Q: An aspartate flanked by two more makes a strongly acidic spot on a loop of our target, a putative phage associated protein. What does a nanobody need to bind there?

The target sequence is: MPTITRKVNPRNQVGATPWGNSHKLQYPLRTAANGGAIDADSSAPIAIGDKVRLGRIPAGSLLADSLMVISTAFTAGVTANIGFEYIDGVDSTAAPQDDDYFAAAAVLSSAALLRKTTPTMPVTLPKDAWLIATFAGANNAKVARLDMVLSLASEGVA

The starting nanobody is: QVKLEESGGGSVQTGGSLRLTCAASGRDSSIKAIGWFRQAPGKEREFVSGIKWRRGLTGYADSVKGRFTISRDNAKNTVDLQMNSLKPEDTAIYYCAASKYFFGRLYEGLVEYWGQGTQVTVSS

Structure prediction before any mutation:
């Protein structure tokens, strides 16, 4: 199954601040008319079983919450799991990789605003990870957009 | 590498019950779900039921909802399919399947490991 990697924009990173230790990272995914990811290492239509790496989650991040914004619907029937996997390809017993950590079989075929849909405990990542979306249900064949907004905490002292 | 072995197949009359067991041996930490497909004579293989290992989420084909129940036993490393109220159209070879992904169901093209299959026959 192909893995599709988005081009990462490092300017989206925010450091710890004196008034708090939480921050948000935004991970857009746009698709072209043929249904393929824009600004990625593949432009082929996103198909059932495809995994899209939306961007990086830094080591040390506490995974607290997420918001998924679907501003332009995907093709009817398209669903996705939203989760994470480690960049080095090696799992962790302390924080096991989880392809549906943030969302399981989320419906992408309607515009929506969805908070984290899974009852998973907060975990602190021991190492850098990919935020991933794994697609199912149908192949995408249209222009679409979703944004994942992660609410993260990091160790900080005010 | 995972090896899947099915058991529990056989013949029953309409309305009867059978319990299938899939025993998984070996290790592949990428496998997240185990389930069942079936193939009736002259038909394509179809999804029956699946279970996500970590959280116990289950899925069923519409044709078996309410009659079949999938469960797991982590100590024995087995997955059971309890089949009640069996009908002649449930007659098929039943295959255990293991997959990296679970989307409320398994997709045949995403299955990493297959069992050998066990025959279930439901007579009128």

A: Every structure and effect discussed here is predicted, and none rests on binding measurements. Numbering runs sequentially along each chain, with no antibody scheme.

At the start, the binder's CDR2 forms salt bridges, from Lys52 to target Asp98 and Asp100 and from Arg55 to Asp100. In its CDR3, Tyr101, Phe103, Tyr107 and Leu110 lie against the target, and the Phe102 backbone hydrogen-bonds to target Asn81.

Q: What does the binder mutant p.Arg54Trp/p.Phe102Thr do?

A: It is predicted to impair binding. Arg54 has no lasting target contact, and the Phe102 hydrogen bond uses backbone atoms that threonine also has. Yet the mutant finds no reliable placement. The contacts explain neither this nor which substitution is responsible.

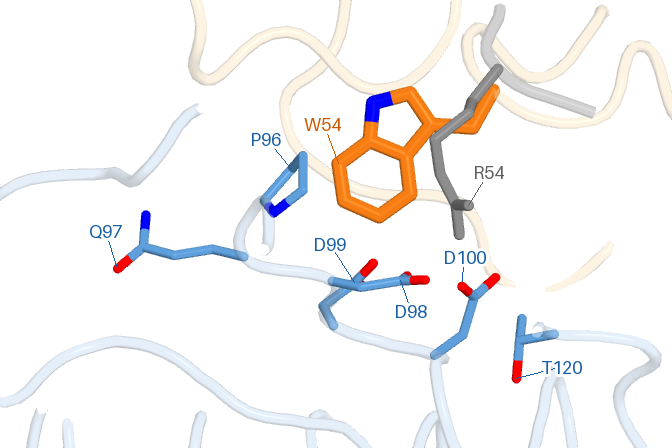
The p.Arg54Trp substitution is overlaid on the earlier pose near target Pro96 to Asp100, with the old side chain gray, the new one orange and target residues blue. Each close-up shows one of several predicted models, with close polar atoms joined by dashes; the description keeps to bonds found in a majority of the models.

Q: And p.Tyr101Lys/p.Leu110Val?

A: The modelled interaction gets weaker. Binder Tyr101 rests against target Met1 and Thr134, and Leu110 against Met1 and Gly49. Trading a ring for a charge and shortening the leucine may strip away nonpolar contact, though the mutant's position is too uncertain to check. The starting design remains the current lead.

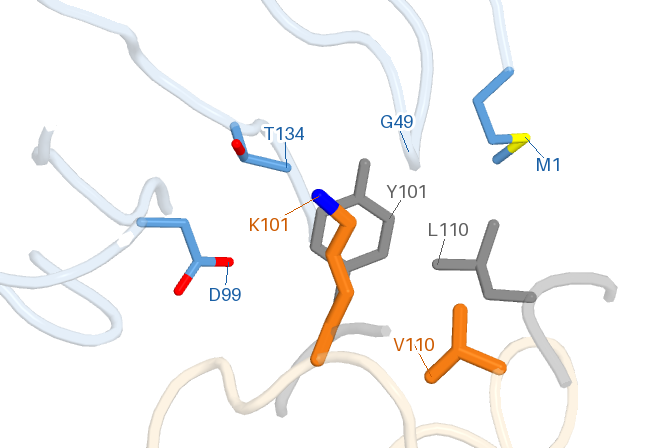
The substitutions p.Tyr101Lys/p.Leu110Val are shown with target Met1, Gly49 and Thr134.

Q: How does p.Arg54Leu/p.Gly104Leu fare?

A: This pair is predicted to improve binding and becomes the current lead. Neither original residue holds a steady contact. Now binder Leu54 lies against target Pro96 and Asp98, Leu104 covers target Ala104 and Ala105, and Lys52 gains a salt bridge to Asp99. Both leucines plausibly bury unused surface, but their shares cannot be separated.

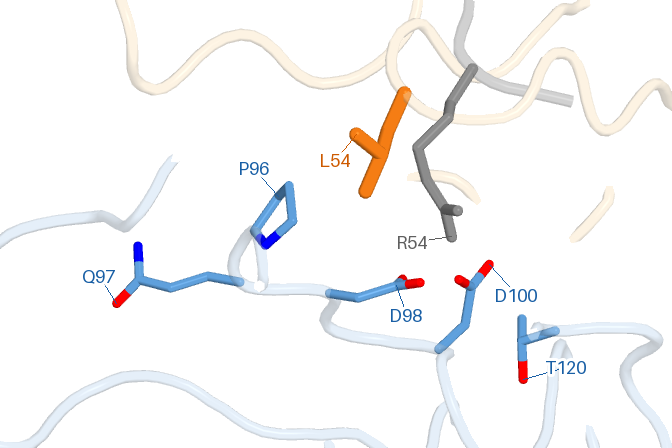
Here p.Arg54Leu appears beside target Pro96, Gln97 and Asp98.

Q: What about p.Arg55Gly/p.Leu57Tyr?

A: The modelled interaction gets much weaker. In the current lead, Arg55 pairs with target Asp98 and Asp100, hydrogen-bonds to the Asp100 backbone and leans on Thr120, while Leu57 only grazes Asp100 and Ala104. Glycine can replace none of that side chain's work, a likely reason no dependable pose emerges, although the tyrosine may contribute.

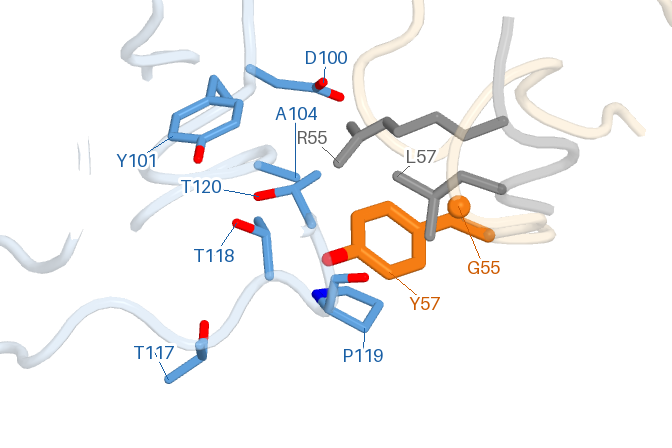
The pair p.Arg55Gly/p.Leu57Tyr is drawn with target Asp100, Ala104 and Thr120.

Q: What happens with p.Leu54Ser/p.Leu104Gly?

A: Predicted binding is greatly impaired. Small serine and bare glycine give up the leucine surfaces that meet target Pro96, Asp98, Ala104 and Ala105, and the complex becomes uncertain. This supports the value of the leucines as a pair, and both stay.

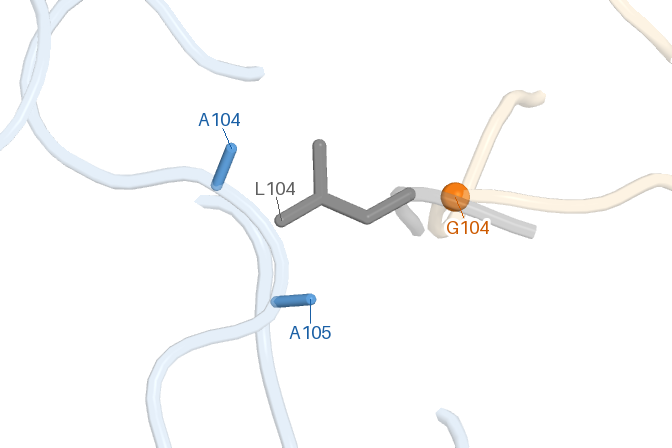
The view shows p.Leu104Gly next to target Ala104 and Ala105.

Q: And p.Leu57Arg/p.Gly109Glu?

A: The modelled interaction gets stronger, making this the current lead. Where binder Leu57 only brushes the target, Arg57 forms a salt bridge with Asp100. Position 109 has no regular contact before or after. A positive charge beside the acidic loop is the natural explanation, but an indirect effect of Glu109 remains possible.

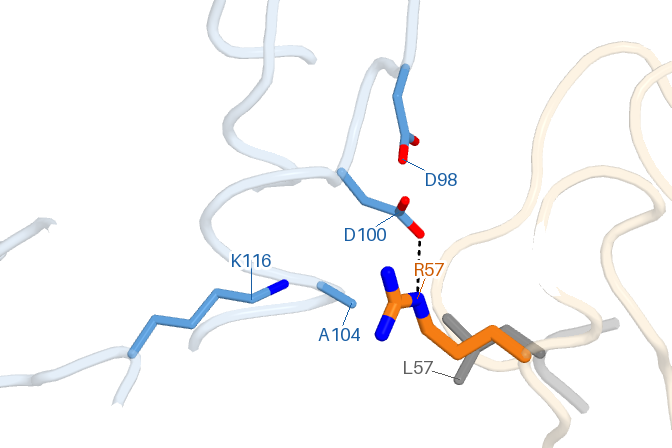
The substitution p.Leu57Arg is shown near target Asp98, Asp100 and Ala104.

Q: What comes of p.Arg55Trp/p.Arg57Glu?

A: It is predicted to impair binding severely. Binder Arg55 now pairs with target Asp98, and Arg57 with Asp100. The mutant removes both positive charges and adds a negative one that the aspartates would probably repel. It has no trustworthy pose, and the arginines are retained.

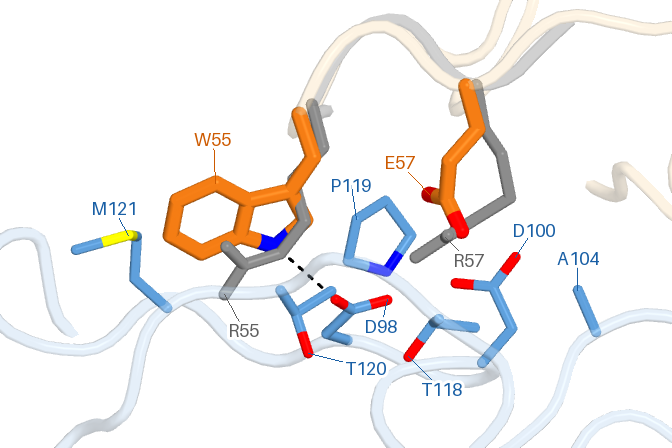
The pair p.Arg55Trp/p.Arg57Glu appears with target Asp98, Asp100 and Thr120.

Q: What does p.Phe103Ser do alone?

A: The modelled interaction becomes far weaker. The binder's Phe103 ring sits on target Asn81, Thr134, Phe135 and Ala136, all strand residues. Serine is too small and polar to cover that surface, and no convincing complex forms. As a single substitution, it points directly to Phe103 as a likely anchor.

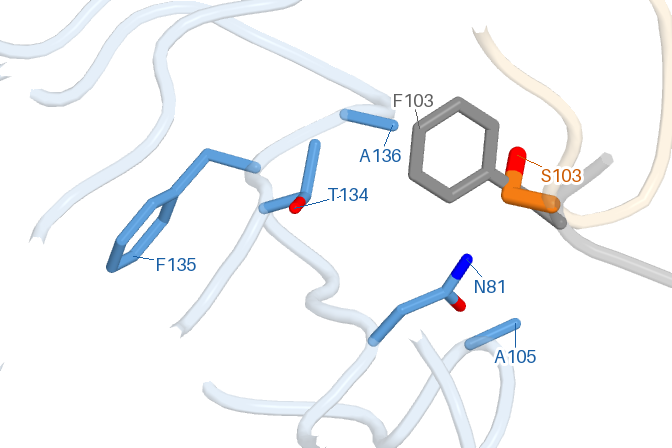
Here p.Phe103Ser faces target Asn81, Thr134, Phe135 and Ala136.

Q: And p.Tyr107Asn?

A: A large impairment of binding is predicted. Binder Tyr107 lies over target Ala136 and Gly137, whose minimal side chains let a flat ring come close. Asparagine is shorter and lacks that face, which may be why the nanobody no longer settles into a clear position.

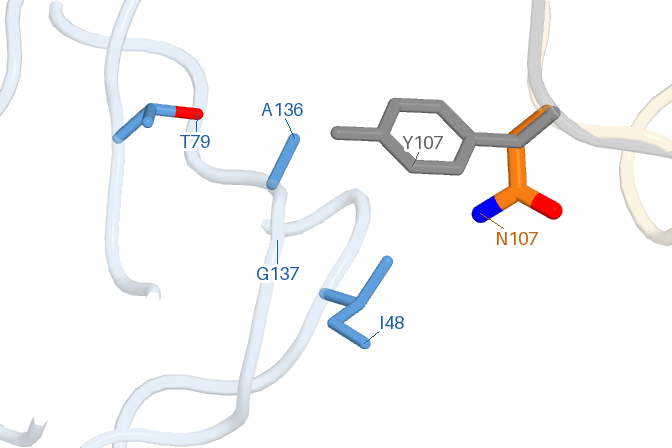
The substitution p.Tyr107Asn is superimposed on the earlier pose near target Ala136 and Gly137.

Q: How about p.Leu54His/p.Phe103Tyr?

A: With these two, the modelled interaction gets much weaker. Histidine puts a polar ring where binder Leu54 meets target Pro96 and Asp98, and tyrosine adds a hydroxyl to the ring resting on the strands. The pose is unreliable, and either change could be the cause.

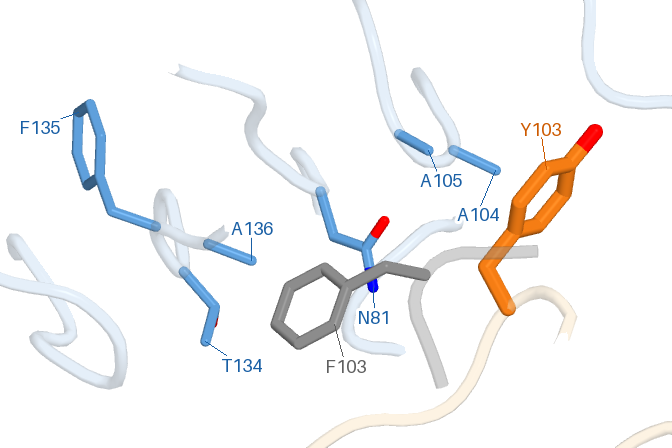
The view shows p.Phe103Tyr with target Asn81, Thr134, Phe135 and Ala136.

Q: What if p.Phe103Tyr is made by itself?

A: It too is predicted to impair binding greatly, again leaving no credible pose. The hydroxyl alone is enough, perhaps because the site at target Asn81, Thr134, Phe135 and Ala136 offers it no room or hydrogen-bond partner. The previous mutant therefore says little about His54.

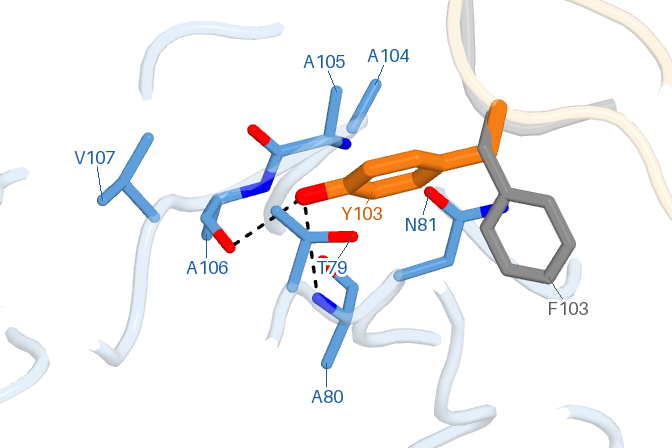
The lone p.Phe103Tyr is drawn near target Thr79, Asn81 and Ala105.

Q: What is the effect of p.Ser99Ala?

A: Binding is predicted to improve, and the mutant becomes the current lead. Binder position 99 makes no persistent target contact as serine or alanine. Elsewhere, Leu110 regains its starting contact with target Gly49. Alanine might subtly adjust CDR3, but that is conjecture.

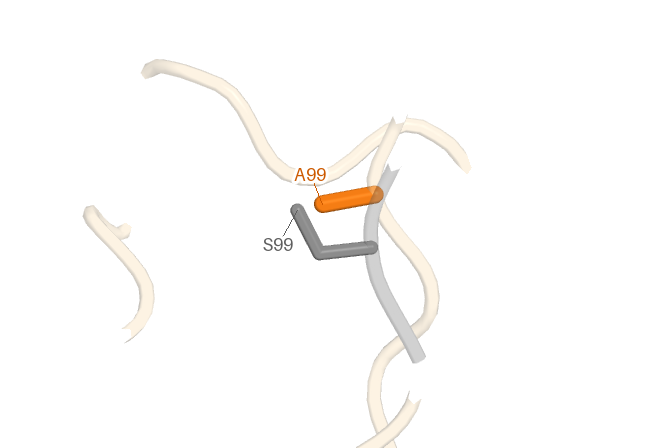
The substitution p.Ser99Ala is shown with no target residue close enough to draw.

Q: And p.Phe102Met/p.Phe103Gly?

A: The modelled interaction weakens sharply, with no well-defined pose. Methionine could in principle keep the backbone hydrogen bond to target Asn81, whereas glycine removes the entire Phe103 ring from the strands. Given the single substitutions at 103, that loss is the likelier cause.

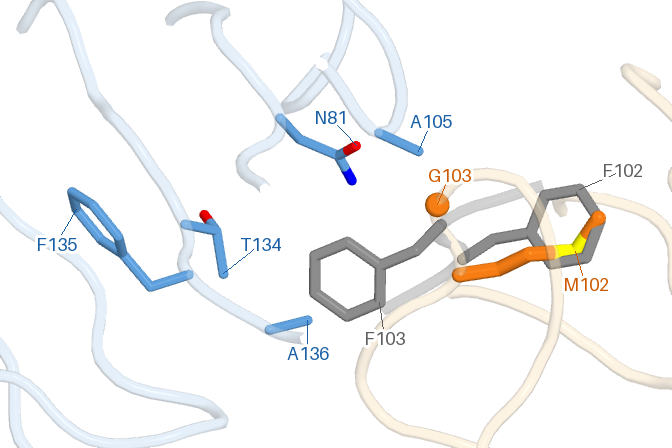
The pair p.Phe102Met/p.Phe103Gly is laid over the earlier pose beside target Asn81, Thr134 and Ala136.

Q: What does p.Arg55Tyr/p.Lys100Arg give?

A: A stronger modelled interaction, so both substitutions join the current lead. Binder Arg55 gives up its salt bridge to target Asp98 and its contact with Thr120, and Tyr55 only skims Pro96 and Asp98. Binder Arg100 just reaches target Met1, which the lysine does not steadily touch. Such light contacts hardly explain the gain. Still, position 55 evidently need not be positive here, with Lys52 and Arg57 in place.

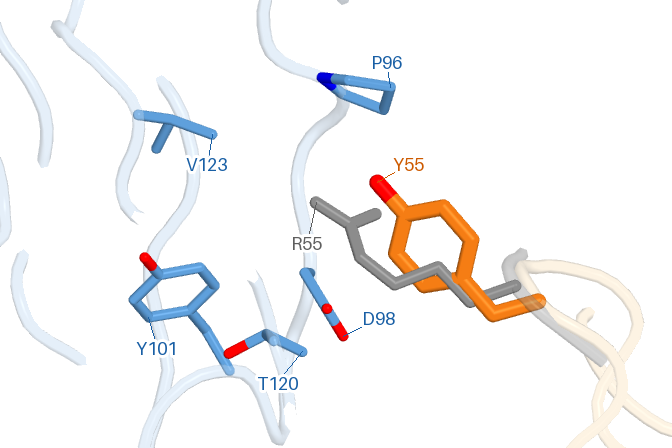
Here p.Arg55Tyr appears with target Pro96, Asp98 and Thr120.

Q: And p.Ile34Met/p.Trp53Phe?

A: These are predicted to improve binding and are carried forward. Neither binder position, 34 in CDR1 or 53 in CDR2, engages the target consistently before or after. Nearby Tyr55, however, now rests on target Thr120. Repacking within the nanobody may reposition CDR2, though neither substitution can be credited alone.

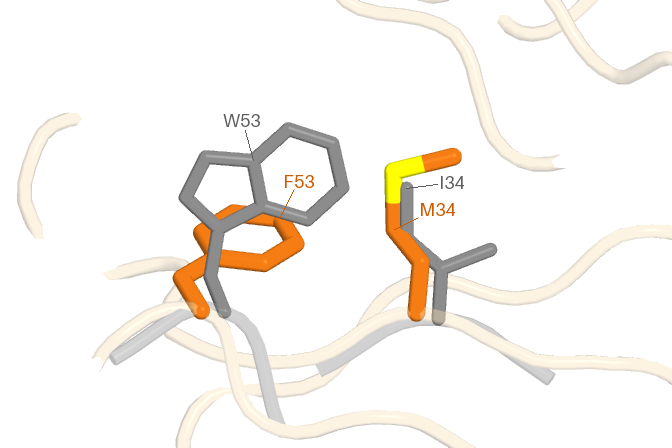
The pair p.Ile34Met/p.Trp53Phe is shown with no target residue near enough to include.

Q: What about p.Phe103Ile/p.Tyr107Phe?

A: The modelled interaction gets far weaker, and the placement is unresolved. Branched isoleucine probably cannot match the flat Phe103 ring against the target strands. Phenylalanine at 107 keeps a ring for target Ala136 and Gly137 but loses the hydroxyl, whose importance this pair cannot reveal. The current lead stands.

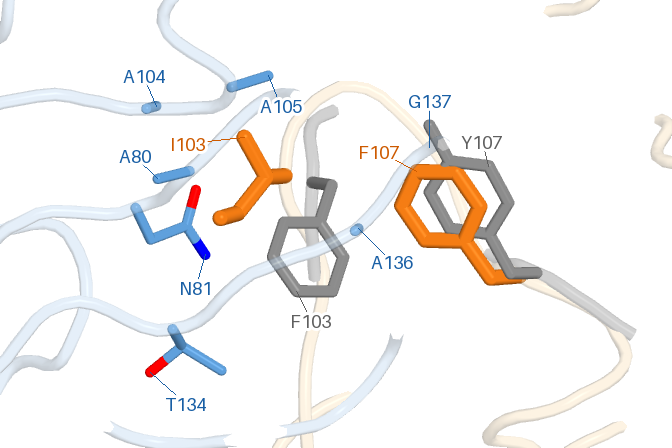
The pair p.Phe103Ile/p.Tyr107Phe is overlaid on the earlier pose near target Asn81, Thr134, Ala136 and Gly137.

Q: Which design comes out best overall?

A: The one carrying p.Ile34Met/p.Trp53Phe/p.Arg54Leu/p.Arg55Tyr/p.Leu57Arg/p.Ser99Ala/p.Lys100Arg/p.Gly104Leu/p.Gly109Glu. Its modelled interaction is far stronger than the starting design's, and its interface is predicted with confidence.

Its sequence is: QVKLEESGGGSVQTGGSLRLTCAASGRDSSIKAMGWFRQAPGKEREFVSGIKFLYGRTGYADSVKGRFTISRDNAKNTVDLQMNSLKPEDTAIYYCAAARYFFLRLYEELVEYWGQGTQVTVSS

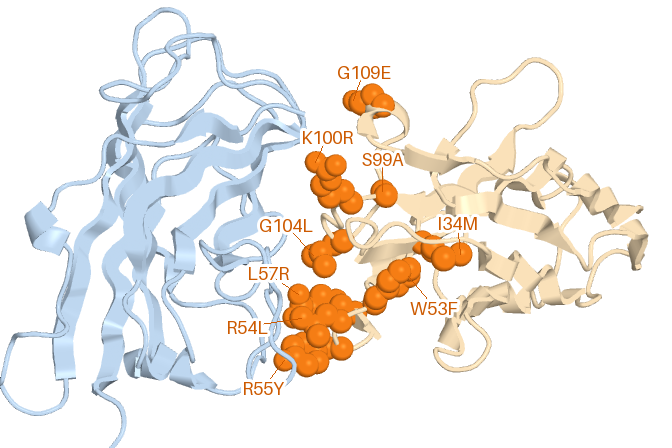
The whole final complex shows the target in pale blue, the binder in pale orange and side chains that differ from the start as orange spheres.

Q: So what does this target want from a binder?

A: The predictions favor positive charge toward the acidic loop and close-fitting rings and leucines around it. In CDR2, Lys52 pairs with target Asp98, Asp99 and Asp100, while Arg57 pairs with Asp100 and lies against Thr118. Leu54 covers target Pro96 and Asp98, and Tyr55 meets Thr120.

In CDR3, the clearest preferences are phenylalanine at 103, on target Asn81, Thr134, Phe135 and Ala136, and tyrosine at 107, over Ala136 and Gly137. Binder Leu104 covers target Ala104 and Ala105, Leu110 meets Ile48 and Gly49, Arg100 and Tyr101 rest on Met1, and the Phe102 backbone bonds to Asn81. Positions without direct contact, such as binder 99, can also help.

The predictions argue against replacing Phe103, even with tyrosine, and against swapping the Tyr107 ring for a small polar group. On less direct evidence from paired substitutions, they also disfavor shrinking the interface leucines or facing the aspartates with a negative charge.